Side-chain replacements in an antibody Fv designed against TusD

The target is the sulfurtransferase TusD.

Target sequence: MARFVLSLHTPPSDHDSTQRIIKFAHACLAQGHTIDALFLYQNGIYHASTHFELASDELQIPMHWQQLADKNINLMLCVTAAEKRGLSTSQTGVFTVAGLAEFAMLASDADKWIQFK

Starting Fv: VH: QVQLVQSGAEVKKPGSSVKVSCKASGDSISNFLISWVRQAPGQGLEWMGGILPMVDRTNYAPKFQDTVTITADKSTNTVYMEMRSLRSEDTAVYYCASRNVFDPIPELGGPWGQGTLVTVSS VL: QSALTQPASVSGSPGQSITISCTGTSSDPVNRDVISWYQQHPGKAPKLMIFDVSERASGVSNRFSGSKSGNTASLTISGLQVEDEADYYCSSKDSKGRGYVFGGGTKLTVL

Every structure and binding outcome described here is a computational prediction, not a measurement.

Q: Binder residues carry the prefix H: (heavy) or L: (light), target residues carry none, and each chain is numbered sequentially. How would you describe the predicted impact of H:R57Y with H:D103S on binding?

A: Negative, most likely. The replacements remove a positive charge from CDR-H2 and a negative one from CDR-H3. Neither this variant nor the starting design can be placed reliably on the target, so contacts offer no explanation. The starting design remains the reference, the best design so far, on which the next step builds.

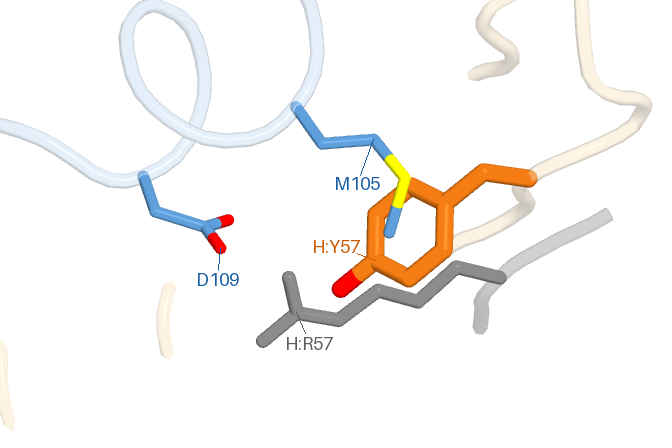
H:R57Y with target M105 and D109, showing the old side chain in gray, the new one in orange and target residues in blue. The close-ups each come from a single predicted structure, whose polar contacts are dashed; the text follows the consensus of the predictions, so the two can differ.

Q: If the binder carried H:R57G and H:F102Y, would its modelled binding get stronger?

A: No, it is predicted to weaken instead. Glycine removes a side chain from CDR-H2, and tyrosine adds a hydroxyl to a ring in CDR-H3. With no dependable docking before or after, the cause is unclear. The reference stays.

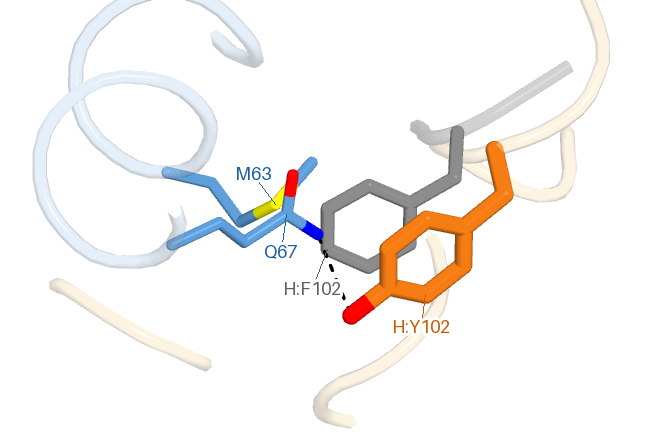
H:F102Y with target M63 and Q67, the old binder laid onto the new pose.

Q: Should I expect H:V101Q with L:K96R to leave binding intact, or change it?

A: Expect a change for the worse. A small hydrophobic residue in CDR-H3 turns polar, while CDR-L3 trades one positive side chain for another. The binder's placement is still too uncertain to interpret, and neither replacement is kept.

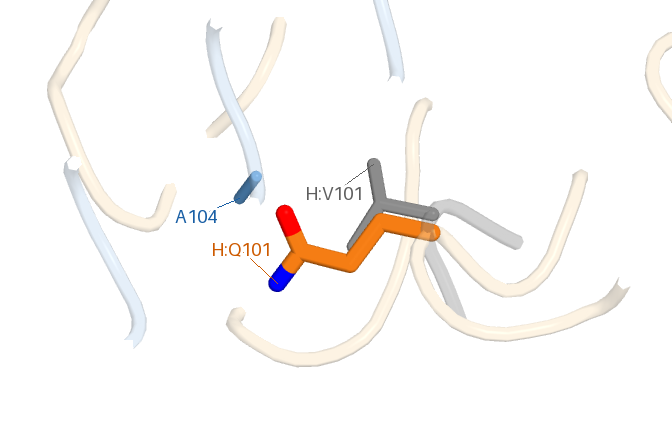
H:V101Q with target A104.

Q: Does H:M54I make this a weaker binder in the predictions?

A: No, it is predicted to be a stronger one. The binder now takes up a credible position, with H:I54 in CDR-H2 resting against A101 and A104 on a helical stretch of the target. Isoleucine is branched and less flexible than methionine, which may suit the shallow hydrophobic surface that alanines offer. This variant becomes the reference.

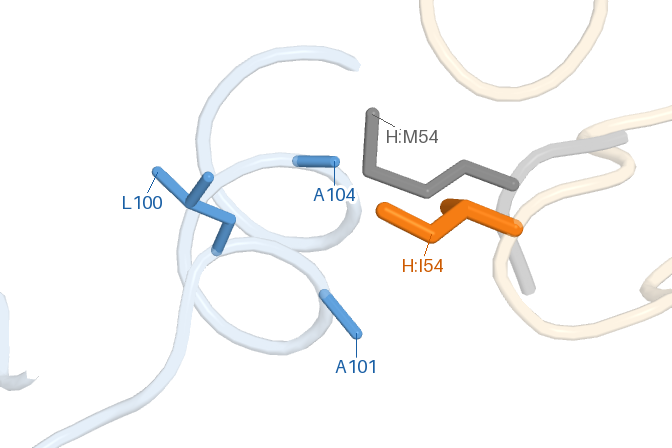
H:M54I with target L100, A101 and A104.

Q: Consider H:D56G with H:G109S. Does the pair raise, lower, or preserve predicted binding?

A: It raises predicted binding. Neither position, in CDR-H2 and CDR-H3 respectively, touches the target consistently before or after, so contacts do not explain the gain. Adding or removing glycine can alter the shapes a loop adopts, so the effect may be indirect, and it cannot be assigned to either replacement alone. Both enter the reference.

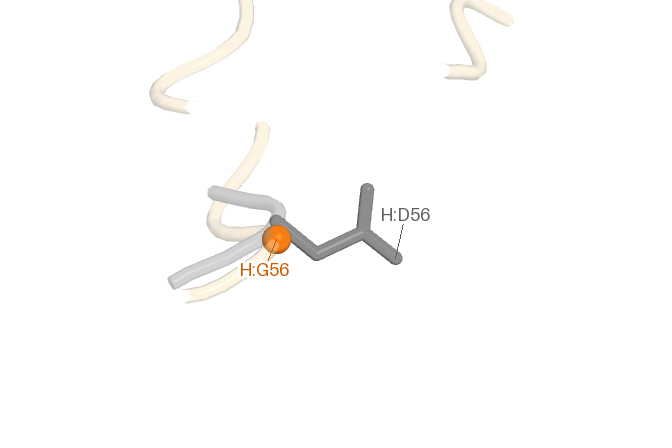
H:D56G, with no target residue near enough to be drawn.

Q: What consequence do H:L52M and L:K93H have for computed binding?

A: Computed binding becomes weaker. In CDR-H2, H:L52 lies against target M105, and methionine reaches A104 as well. In CDR-L3, L:K93 hydrogen-bonds to the target backbone at S108 and A110, whereas histidine touches and hydrogen-bonds to D111 instead. Elsewhere, H:P106 gains contact with D111 and H:F102 loses L100.

Lysine's long reach to the backbone at the end of the helix may be worth more than the new contacts, though this step does not separate the two replacements. Both are dropped.

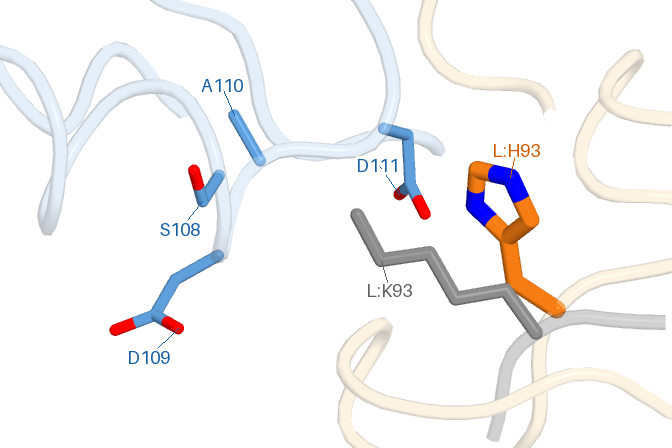
L:K93H with target S108, D109, A110 and D111.

Q: How would you describe the predicted impact of L:D52Y?

A: Most likely negative. The CDR-L2 aspartate only grazes target D111, while tyrosine lies against K112, so closer contact brings no benefit here. A negative charge may suit the neighbourhood of that lysine better than a bulky ring does, but the contacts do not establish this. The reference keeps L:D52.

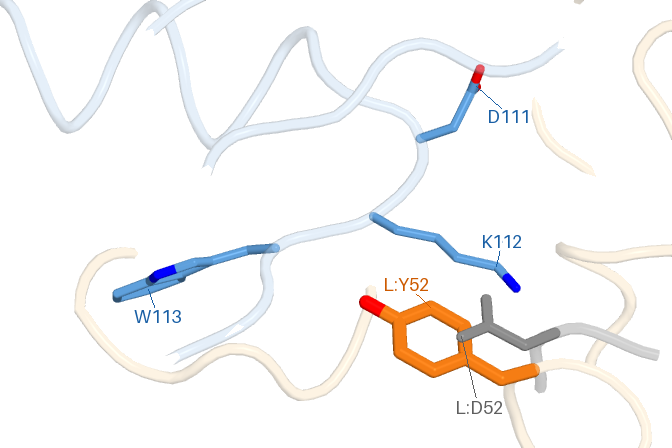
L:D52Y with target D111, K112 and W113.

Q: If the binder carried H:R57N and L:R32I, would its modelled binding get stronger?

A: No, it is predicted to weaken greatly. In the reference, H:R57 hydrogen-bonds to target S108 and forms a salt bridge with D109. L:R32, in CDR-L1, rests against M1, A2 and D111 and forms a salt bridge with that aspartate. With asparagine and isoleucine, the binder no longer docks convincingly. Both are shorter than arginine and uncharged, so losing the two charge pairs together is a plausible cause. The arginines stay.

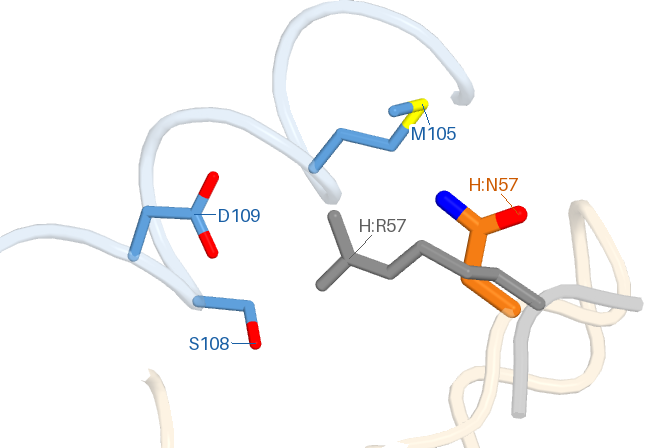
H:R57N with target M105, S108 and D109.

Q: Should I expect L:R32D with L:D52Y to leave binding intact, or change it?

A: The predicted change is for the worse. L:D32 merely brushes target M1, giving up arginine's contact with A2 and its salt bridge with D111. L:Y52 again meets K112 and here also hydrogen-bonds to the backbone of W113. That bond seemingly cannot make up for reversing a charge that complemented D111, although the tyrosine is also unfavorable alone. The reference is unchanged.

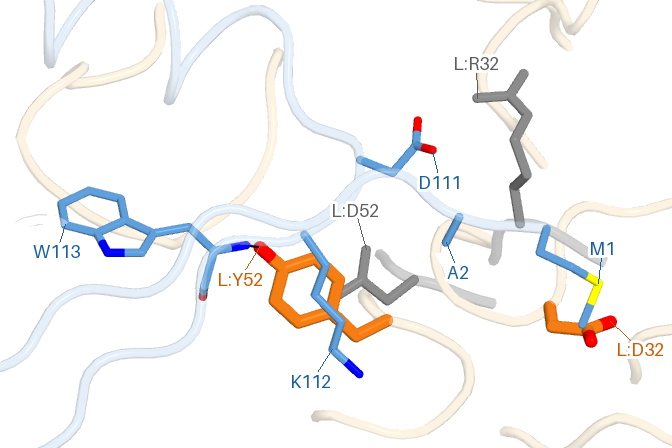
L:R32D and L:D52Y with target M1, A2, D111, K112 and W113.

Q: Do H:D103I and L:N31K make this a weaker binder in the predictions?

A: No, they give a stronger predicted binder. H:I103 in CDR-H3 only skims target W113, as the aspartate does. L:K31 in CDR-L1 makes a glancing contact with M1, where asparagine has no consistent partner. These contacts explain little. Both replacements make the binder's net charge more positive, which might suit a site containing D109 and D111. The pair is carried into the reference.

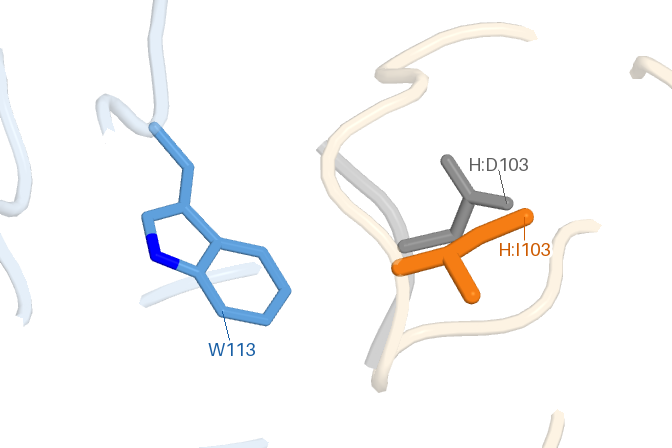
H:D103I with target W113.

Q: Consider L:V34N. Does it raise, lower, or preserve predicted binding?

A: It lowers predicted binding sharply. L:V34 in CDR-L1 sits against D111 in a target loop. Asparagine hydrogen-bonds to that residue instead, but neighbouring L:D33 loses its salt bridge with K112. Valine may help hold CDR-L1 in a shape that allows this bridge, so the new hydrogen bond appears to be a poor trade. The reference keeps valine.

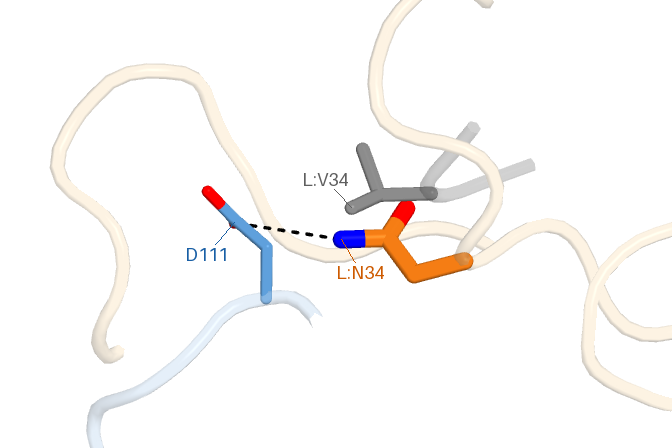
L:V34N with target D111.

Q: What consequence does L:R32N have for computed binding?

A: Computed binding becomes weaker. Asparagine makes no lasting contact with the target, so the packing against M1, A2 and D111 disappears along with the D111 salt bridge. This step isolates the position and suggests that arginine's length and positive charge matter, in keeping with the variants carrying isoleucine or aspartate there. L:R32 stays.

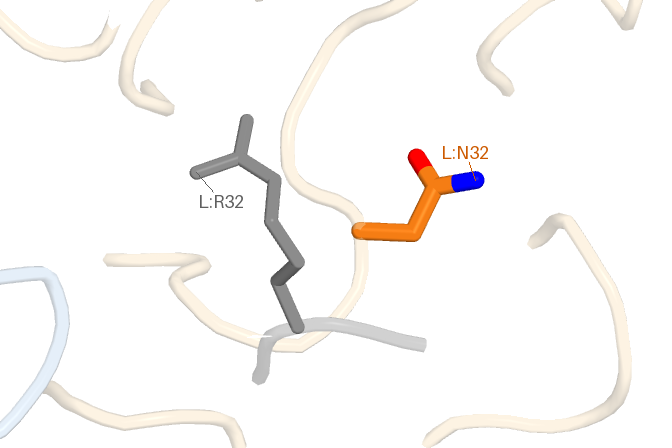
L:R32N, with the old binder laid onto the new pose and no target residue near enough to be drawn.

Q: How would you describe the predicted impact of H:V101Y with H:I103L?

A: Strongly negative, most likely. Both CDR-H3 positions keep their partners: tyrosine meets target A104 as valine does, and leucine grazes W113 as isoleucine does. However, H:F102 loses A104, while H:L52 gains A104 and H:I54 gains L100. The larger tyrosine may shift how the loops sit on the helix, but leucine could also contribute. Neither is kept.

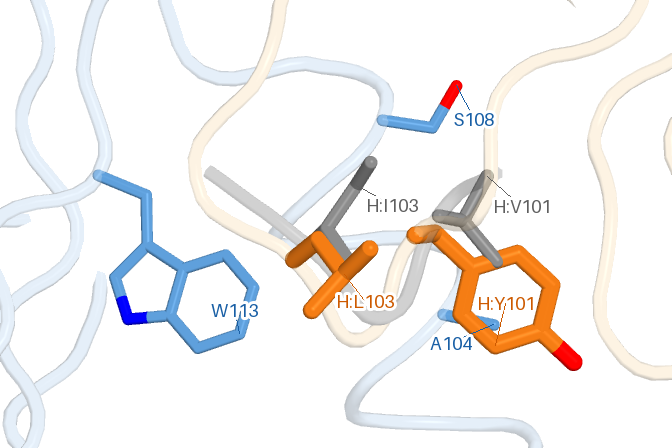
H:V101Y and H:I103L with target A104, S108 and W113.

Q: If the binder carried H:P104G, would its modelled binding get stronger?

A: No, it is predicted to become much weaker. The ring of H:P104 lies against W113 and Q115 on a target strand. Glycine loses this packing and offers only a hydrogen bond from its backbone to Q115. Proline probably supplies both a nonpolar surface and stiffness in CDR-H3, which glycine cannot replace. The reference stands.

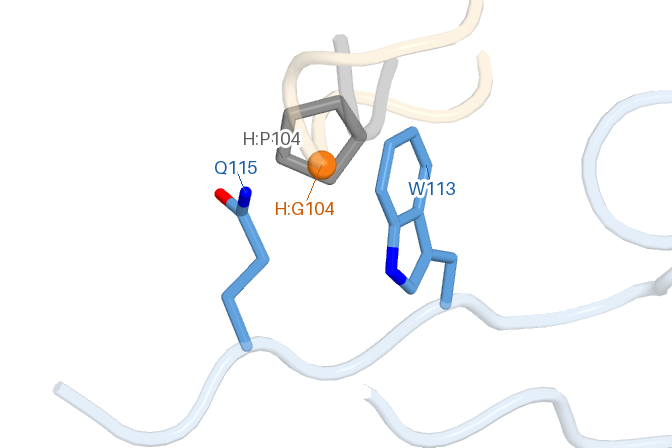
H:P104G with target W113 and Q115.

The best design overall carries H:M54I, H:D56G, H:D103I, H:G109S and L:N31K. It is predicted to bind far better than the starting design, with moderate confidence in the modelled interface.

Final Fv: VH: QVQLVQSGAEVKKPGSSVKVSCKASGDSISNFLISWVRQAPGQGLEWMGGILPIVGRTNYAPKFQDTVTITADKSTNTVYMEMRSLRSEDTAVYYCASRNVFIPIPELSGPWGQGTLVTVSS VL: QSALTQPASVSGSPGQSITISCTGTSSDPVKRDVISWYQQHPGKAPKLMIFDVSERASGVSNRFSGSKSGNTASLTISGLQVEDEADYYCSSKDSKGRGYVFGGGTKLTVL

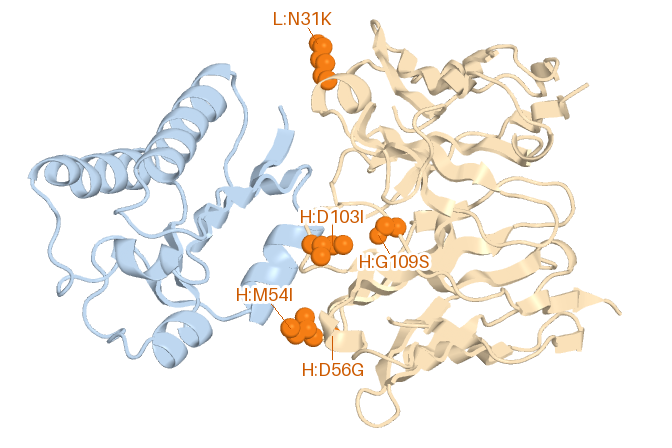
The whole final complex, with the target in pale blue, the binder in pale orange and side chains that differ from the start as orange spheres.

Against the target's helix, the predictions favor hydrophobic side chains. H:I54 meets A101, H:L52 meets M105, and H:V55 touches both. H:V101 sits against A104, and H:F102 covers L100, F103 and A104. On the nearby strand, they favor the rigid ring of H:P104 against W113 and Q115.

Around the end of the helix, they favor long, positive side chains. H:R57 and L:R98 pair with D109, and L:R32 pairs with D111. H:R99 hydrogen-bonds to the backbone of A107 and S108, and L:K93 to that of S108 and A110. Acidic L:D33 complements K112, with compact L:V34 beside it. H:G56 with H:S109, and H:I103 with L:K31, are favored as pairs despite little direct contact.

The predictions argue against removing the charges of H:R57 and L:R32, replacing L:D52 with tyrosine, or combining H:V101Y with H:I103L. They also disfavor giving up existing packing or a salt bridge in exchange for a new hydrogen bond.